Client: The target is a histidine phosphatase family protein from Eubacteriales: MLKLYLVRHGETLWNQENKVLGRTDIPLNERGIAQARALGEKLRDISFDHIYTSPLQRAEETANCIAAAQKNPGDIVPEKAAELIEMNFGTCEGLPRDSEAYQTEKHRYFARYEGGESFLDVAARIYPYLQRLRREHNGETILLVTHNGICRMITSYFHPMSNDGFETFTQGNAEEQFFIMP

The starting minibinder is: MTDEEFDELLAEVVEEIIEKKGKISDFDIIKIFVELLMKYADDEEDFKRKLEKNFDAWKYIEKVWAQ

This is the structural model for those sequences.
């Protein structure tokens, strides 16, 4: 059995501005840092065996805040996992989320964003990664710090969603979920 | 497994779920596809190659599901 905690990074300027945010390496804003520190305090009594983070700075900064609040902070250092990087939204990067271009593309679940990825591409790197974590971390408690697109795909893996359910699902900034892999 | 055998297996699994439950989401299909790739792809290169051919298989599945 593997206990899996799943966290979306704290707020960034582009989240505040309602812009499409994928591979662009935008840091946490002041509120995002405060959110990450508060989450670290909330989770301090959970003894994580490993913390894995997306290589993007907003996720790494969030993971560092959580690690710093652990009871034995010297024993836990977040490790980068390339699989946890956000979906590549290609030419939609930086567009307003209410733009016609983005709204059209977000409904094409099997199609790649121009210059980017599809949800199938994301599943192809995330679902094998989850199975590897299950094999390698049996009996452990681990934390993944990542992005909304990845949180949606992982959530749908554990809890099957209708298309409408997936489209409206979002995990809040510096918000956690919990799963058990039996 | 050959590409044709893989595509037929994927279609068969999806059709069985539709027959039992009446419908299937695109994200259920994505999960099934990747799980079958993990089980039946010959190696990492075959996995990637079968992934790249996904649009033909998806067009078939969407057509069947929409009816």
């Amino acid at each position: 059995m593997l206990k899996l905690y799943l966290v979306r990074h704290g707020e960034t300027l582009w989240n505040q501005e309602n812009k499409v945010l994928g591979r662009t390496d935008i840091p946490l804003n002041e509120r995002g840092i405060a959110q990450a520190r508060a989450l670290g305090e909330k989770l301090r009594d959970i003894s994580f065996d490993h913390i894995y983070t997306s290589p993007l700075q907003r996720a790494e900064e969030t993971a560092n805040c959580i690690a710093a609040a652990q009871k034995n902070p010297g024993d836990i250092v977040p490790e980068k996992a390339a699989e946890l990087i956000e979906m590549n939204f290609g030419t939609c990067e930086g567009l307003p989320r209410d733009s016609e271009a983005y709204q059209t593309e977000k409904h094409r679940y099997f199609a790649r964003y121009e210059g980017g990825e599809s949800f199938l591409d994301v599943a192809a790197r995330i679902y094998p990664y989850l199975q590897r974590l299950r094999r390698e971390h049996n009996g452990e408690t681990i934390l993944l710090v990542t992005h909304n697109g990845i949180c949606r795909m992982i959530t749908s893996y554990f809890h099957p969603m209708s298309n409408d359910g997936f489209e409206t699902f979002t995990q809040g900034n510096a918000e956690e979920q919990f799963f058990i892999m039996p | 497994m050959t590409d044709e055998e893989f595509d037929e297996l994927l279609a068969e699994v999806v059709e069985e779920i539709i027959e039992k439950k009446g419908k299937i989401s695109d994200f259920d299909i994505i999960k099934i596809f990747v799980e079958l790739l993990m089980k039946y792809a010959d190696d990492e290169e075959d996995f990637k190659r079968k992934l790249e051919k996904n649009f033909d298989a998806w067009k078939y599945i969407e057509k069947v599901w929409a009816q």

Where do they meet?

Consultant: The binder's second and third helices lie against a target surface that includes Tyr109, Phe110, Leu120, Ala124 and Tyr127, with Arg112, Asp121 and Asn163 offering polar partners. Residues numbered above 100 are the target's, and the rest are the binder's. All structures and outcomes here are computed, not measured. Each candidate is compared with the reference, the best design so far.

Client: Is there any binding benefit from L51N?

Consultant: None; it's a large predicted liability. Leu51, in helix 3, rests on Leu120 and Ala124. Asparagine gives that up for a hydrogen bond to Asp121, which apparently cannot replace the nonpolar packing.

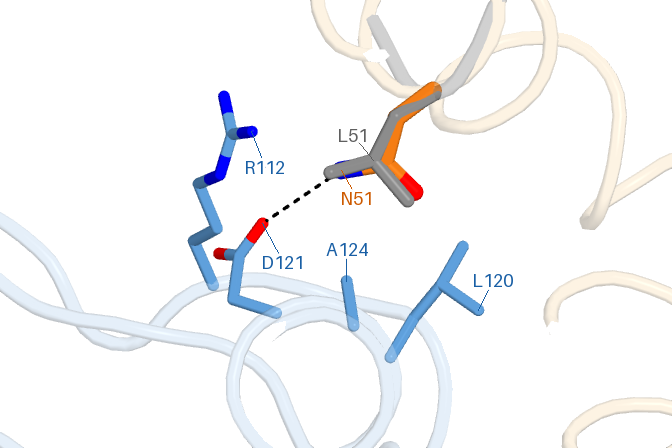
L51N near Leu120, Asp121 and Ala124, with the old side chain gray, the new one orange and target residues blue. These views use one predicted model apiece and draw its polar contacts as dashes; the text goes by what most predictions agree on, which may be fewer bonds.

Client: What's the likely effect of D28E, I30T and F47I?

Consultant: Likely a large loss in predicted binding. Asp28 only grazes Pro160, but Ile30 sits against Phe110, Phe119 and Leu120, and Phe47 against Ala124. Shrinking both nonpolar residues may be responsible, though the candidate has no reliable pose to inspect.

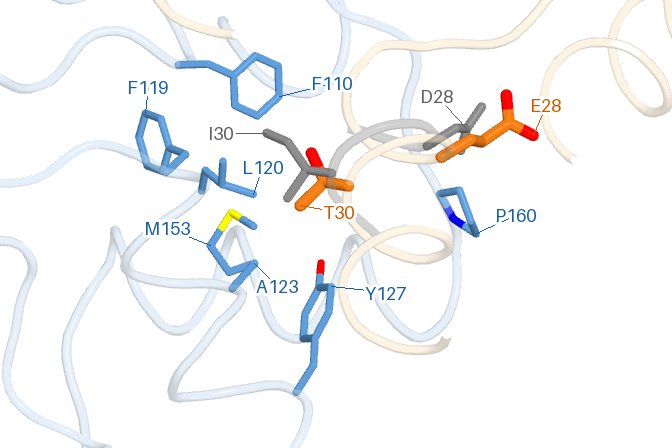
I30T and D28E with Phe110, Phe119, Leu120 and Pro160.

Client: Is D26W with I29D predicted to bind weaker than the reference, or stronger?

Consultant: Much weaker, the prediction says. Early in helix 2, tryptophan keeps Asp26's packing and backbone hydrogen bond but loses the side-chain bond to Asn163. Asp29 abandons Ile29's contact with Phe110, plausibly because a charge suits an aromatic face poorly. Either could be to blame.

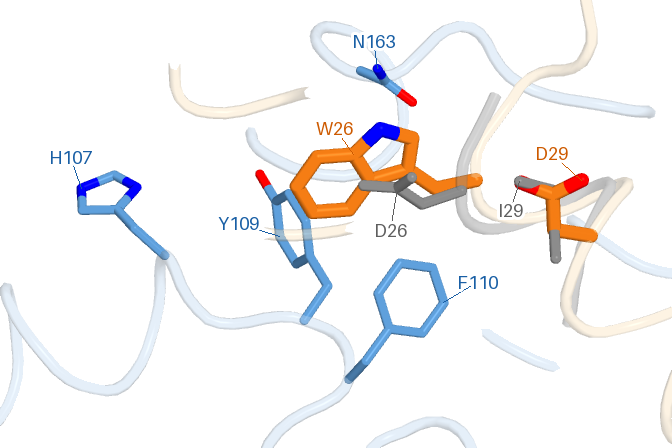
D26W and I29D beside Tyr109, Phe110 and Asn163.

Client: Do D26N, F27Q and F55Y cost us anything in binding?

Consultant: No, they gain predicted binding, and this becomes the reference. Asn26 keeps Asp26's contacts except the side-chain bond to Asn163. Gln27 trades much of Phe27's nonpolar packing for hydrogen bonds to Tyr127 and Ser156. Tyr55 stays on Phe110 and adds hydrogen bonds to Ser118 and Asp121. Satisfying those polar groups may help, but the credit can't be divided.

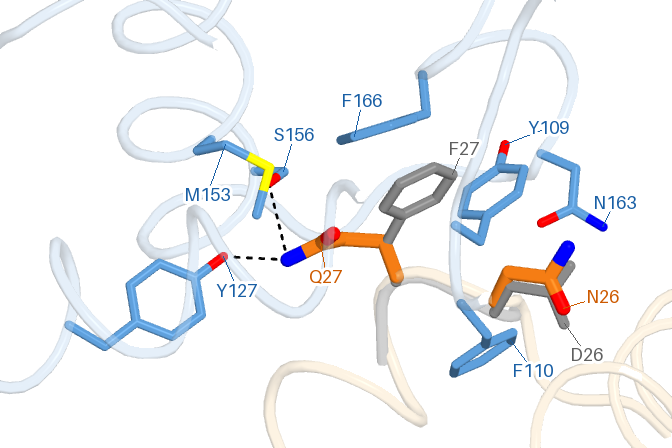
F27Q and D26N with Tyr109, Tyr127, Ser156, Asn163 and Phe166.

Client: Is it true that I30G with Y55R would leave binding unaffected?

Consultant: Yes, essentially unaffected in the prediction, so the reference stays. Glycine loses most of Ile30's packing. Arg55 leaves Phe110 and Leu120 and forms a salt bridge with Asp121, though close to the like-charged Arg112. Gains and losses may cancel.

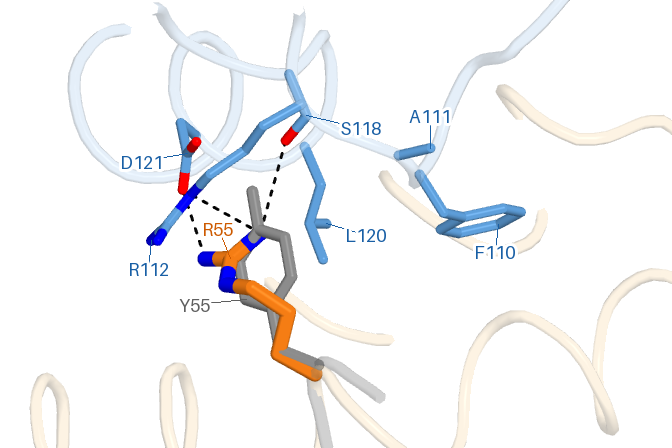
Y55R among Phe110, Arg112, Ser118 and Asp121.

Client: Any binding benefit from S25N and A66Y?

Consultant: No predicted benefit, no harm, and neither is kept. In the loop before helix 2, Asn25 bonds to the backbone of Asn163 where Ser25 bonded to that of Met161, seemingly an even exchange. Tyr66 only brushes His107, where alanine had no lasting contact.

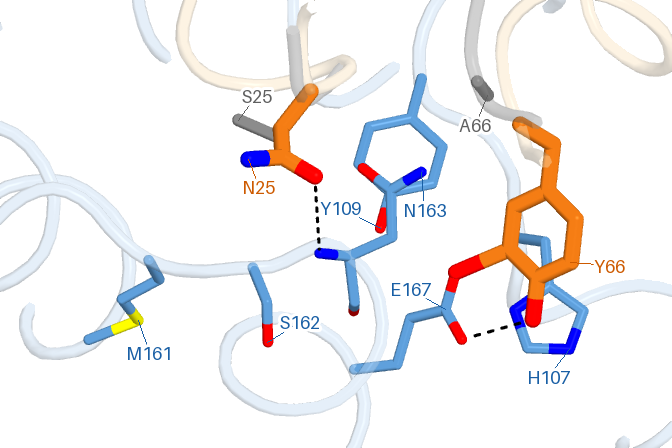
S25N and A66Y with His107, Met161, Ser162 and Asn163.

Client: What's the likely effect of F6W?

Consultant: Likely a gain in predicted binding, and it joins the reference. Neither residue at this helix 1 position holds any contact with the target, and Gln27 even loses its bond to Ser156. The interface doesn't explain the gain; better packing within the binder is only a guess.

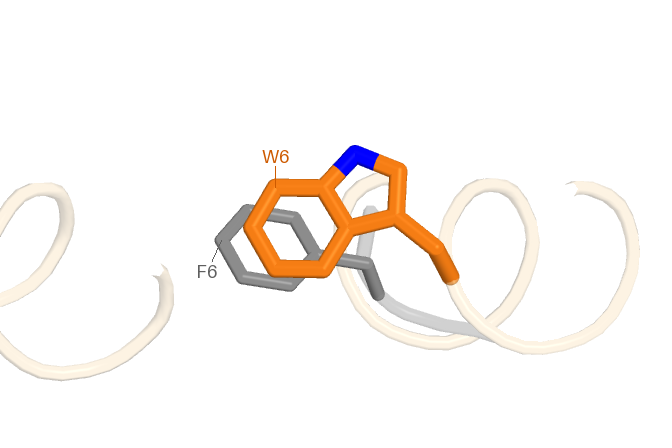
F6W, with no target residue near enough to draw.

Client: Is the Y55L candidate expected to bind weaker, or stronger?

Consultant: Probably neither; they are modelled as roughly equal, so Tyr55 stays. Leucine keeps the packing on Phe110 and Leu120 without the hydrogen bonds to Ser118 and Asp121, suggesting those bonds are dispensable.

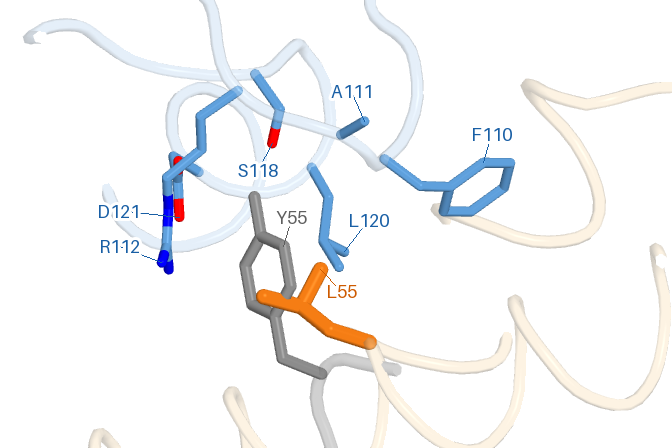
Y55L beside Phe110, Ser118, Leu120 and Asp121.

Client: Do Q27E, I30F and M38S cost us anything?

Consultant: Yes, much predicted binding is lost, and no dependable pose emerges. The substitutions put a charge where Gln27 meets Phe166, add bulk where Ile30 meets Phe119, and shorten Met38, which lies on Tyr127, Pro128 and Gln131. Any of these could contribute.

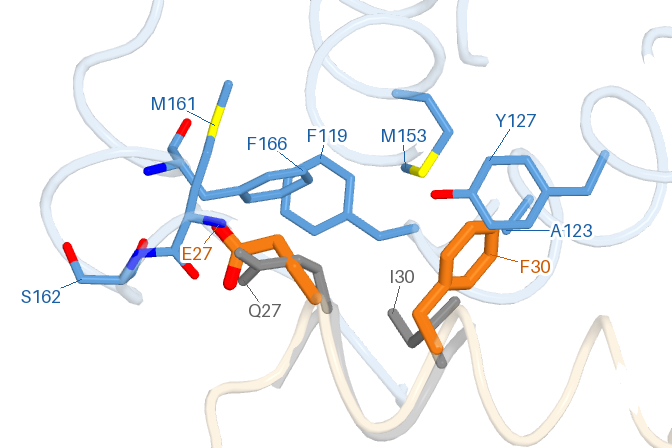
I30F and Q27E laid onto the reference's pose, with Phe119, Met161 and Phe166.

Client: Is it true that Q27L would leave binding unaffected?

Consultant: No, predicted binding would drop. Leucine keeps contact with Phe166 and adds Tyr109, but cannot make Gln27's hydrogen bond, which in this reference goes to the backbone of Met161. Lys31 also lets go of Tyr157. Position 27 seems to benefit from a hydrogen-bonding tip.

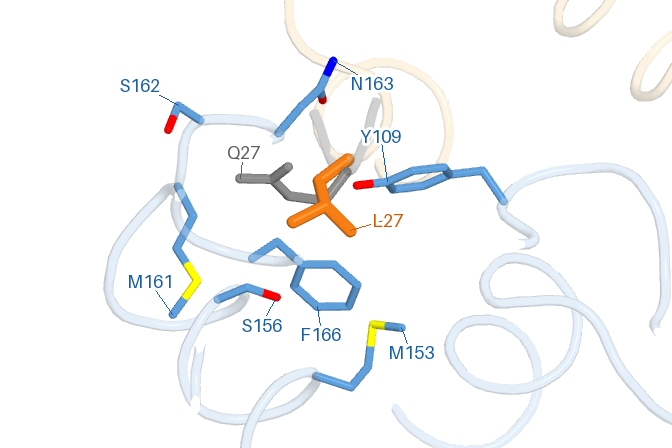
Q27L near Tyr109, Met161 and Phe166.

Client: Any binding benefit from M38E?

Consultant: None; the model marks it as a liability. Met38, late in helix 2, spans Tyr127, Pro128 and Gln131, while glutamate retains only Pro128. A flexible, nonpolar side chain probably covers this patch better.

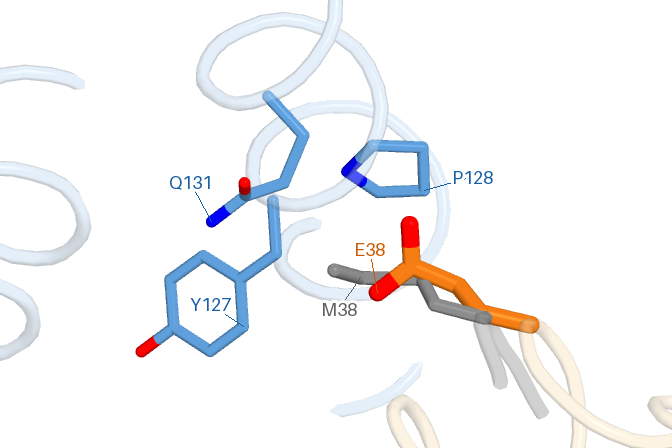
M38E with Tyr127, Pro128 and Gln131.

Client: What's the likely effect of V34D?

Consultant: Likely a large loss in computed binding. Val34, in the middle of helix 2, nestles against Ala123, Ala124 and Tyr127. Aspartate keeps only Tyr127, and neighboring Ile30 and Lys31 lose packing too. Burying an unpaired charge against alanines is presumably costly.

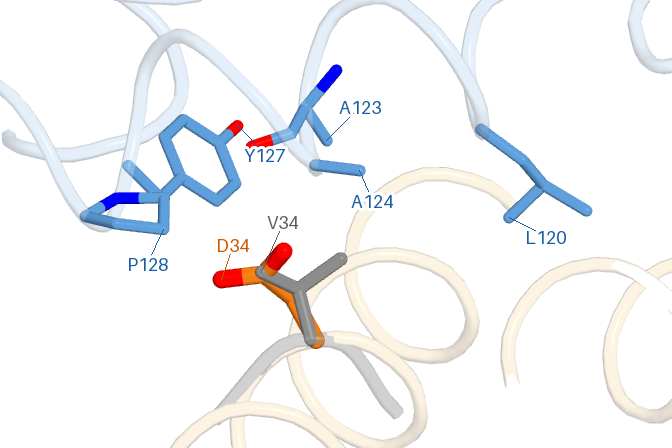
V34D facing Ala123, Ala124 and Tyr127.

Client: Is I30R with Y55N predicted to bind weaker, or stronger?

Consultant: Much weaker, as modelled. Arg30 leaves Tyr109, Phe110 and Leu120 and pushes toward Met153 and Phe166. Asn55 keeps the bonds to Ser118 and Asp121 but also leaves Phe110 and Leu120. Since other substitutions at 55 were tolerated, I suspect the charge in nonpolar surroundings, though it isn't tested alone.

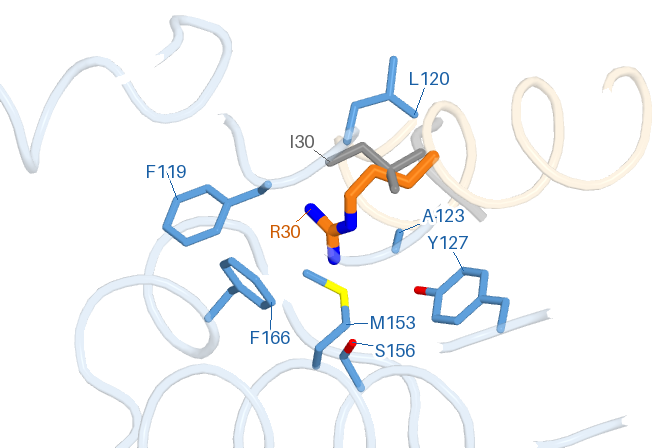
I30R among Phe119, Ala123, Met153 and Phe166.

Client: Do N26K, M38Q and L51D cost us anything?

Consultant: Yes, the predicted loss is large, with no trustworthy pose. Asn26's fit against Tyr109, Phe110 and Asn163 is at stake, as are Met38's packing and Leu51's contact with Leu120. A polar residue at 51 hurt before, so L51D is a plausible contributor.

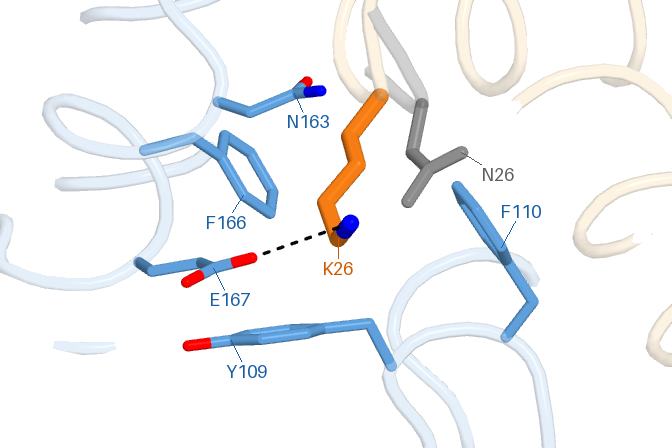
N26K beside Tyr109, Phe110 and Asn163.

Client: Is it true that M38E, W58Y and K59E together would leave binding unaffected?

Consultant: Yes, essentially unaffected as modelled, and they aren't kept. Glu38 again touches only Pro128, Tyr58 takes over Trp58's contact with Phe110, and Glu59 drops Lys59's faint contact with Phe110 and Ala111. M38E alone was harmful, so the others may compensate, but the contacts don't show how.

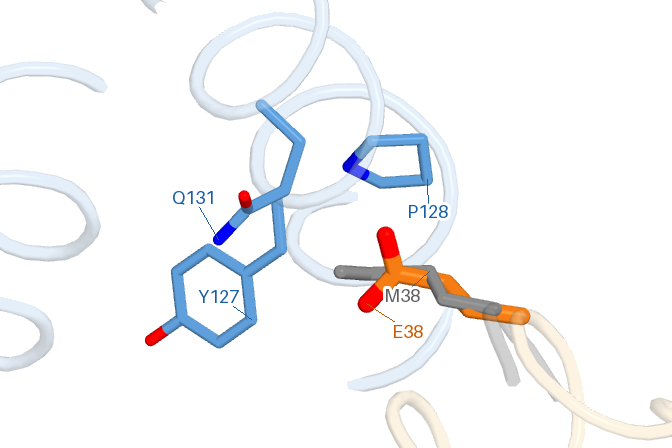
M38E with Tyr127, Pro128 and Gln131.

Client: Any binding benefit from D28L, K31L and F33Y?

Consultant: None; together they're a predicted liability. Leu28 loses a marginal contact with Pro160, and Tyr33 sits on Leu120 as Phe33 did. Leu31 still lies against Tyr127 and Tyr157 but lacks lysine's hydrogen bond to the Tyr157 backbone. That may matter, although Y55L lost the same bond without penalty.

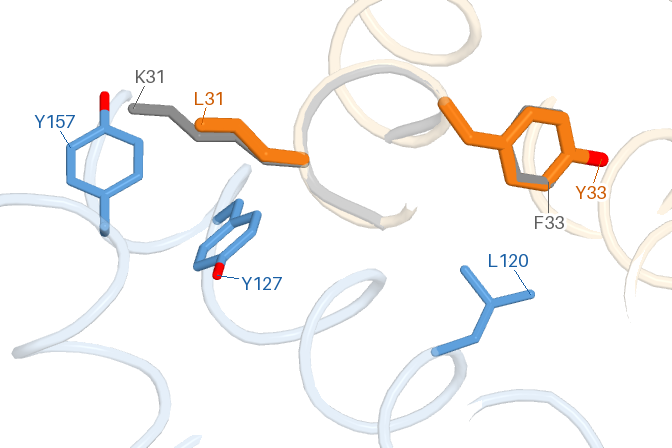
K31L and F33Y with Leu120, Tyr127 and Tyr157.

Client: What's the likely effect of N54L with E62Y?

Consultant: Likely a gain in predicted binding, making this the reference. Leu54 just reaches Leu120, which asparagine did not, while Tyr62 gives up Glu62's glancing contact with Phe110. Gln27 regains its bond to Ser156. These small shifts hardly explain the gain; leucine may also steady helix 3.

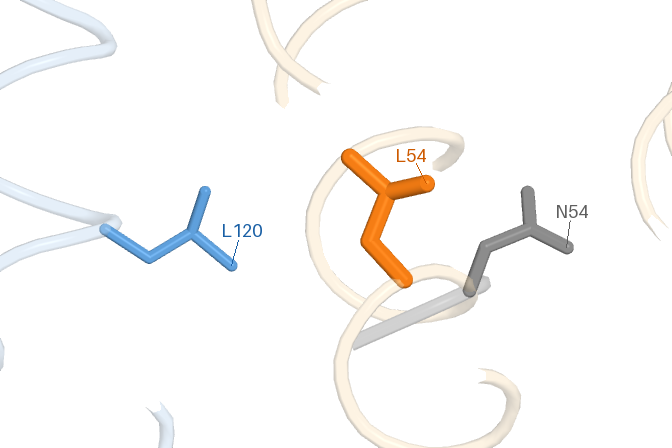
N54L near Leu120.

Client: Is the candidate with Q27F, I29A and F33N expected to bind weaker, or stronger?

Consultant: Much weaker, by the prediction. Phe27 cannot make glutamine's bonds to Tyr127 and Ser156. Ala29 loses Ile29's contact with Phe110, and Asn33 loses Phe33's with Phe110 and Leu120. Polar and nonpolar contacts are lost together, so no single substitution can be blamed.

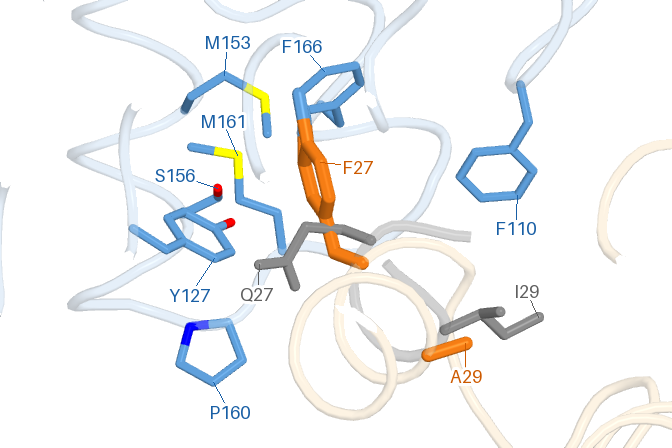
Q27F and I29A with Phe110, Tyr127, Ser156 and Phe166.

Client: Which design comes out best?

Consultant: The one carrying F6W, D26N, F27Q, N54L, F55Y and E62Y, predicted to bind far better than the start, with a confidently modelled interface: MTDEEWDELLAEVVEEIIEKKGKISNQDIIKIFVELLMKYADDEEDFKRKLEKLYDAWKYIYKVWAQ

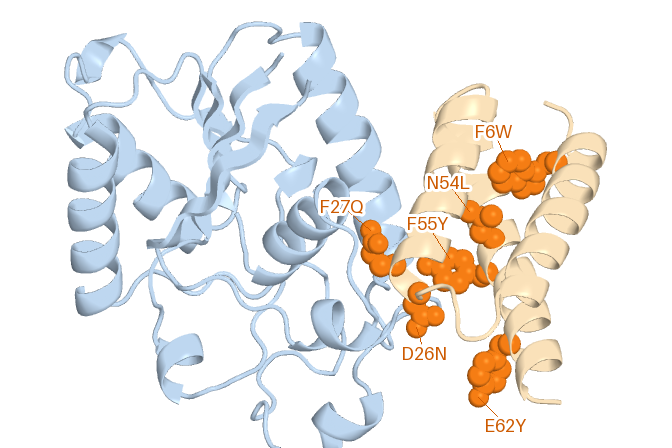
The final complex, with the target pale blue, the binder pale orange and side chains that differ from the start as orange spheres.

Client: So what does this target want from a binder?

Consultant: The predictions favor a nonpolar core with polar edges. Val34 and Leu51 are the clearest cases, covering the patch from Leu120 to Tyr127, with Met38 and Phe47 alongside. Ile29, Ile30, Phe33 and Trp58 surround Phe110, although glycine at 30 and tyrosine at 58 are each tolerated in combination.

At the edges, they favor a neutral hydrogen-bonding residue such as glutamine at 27. Ser25, Asn26 and Lys31 bond to Met161, Asn163 and Tyr157, and Glu52 pairs with Arg112. Position 55 is permissive, with leucine matching tyrosine, and positions with little target contact are worth varying.

They disfavor aspartate at 34, polar residues at 51, leucine at 27 and, less firmly, glutamate at 38, bulky or charged residues at 30, and stripping the packing from 29 and 33.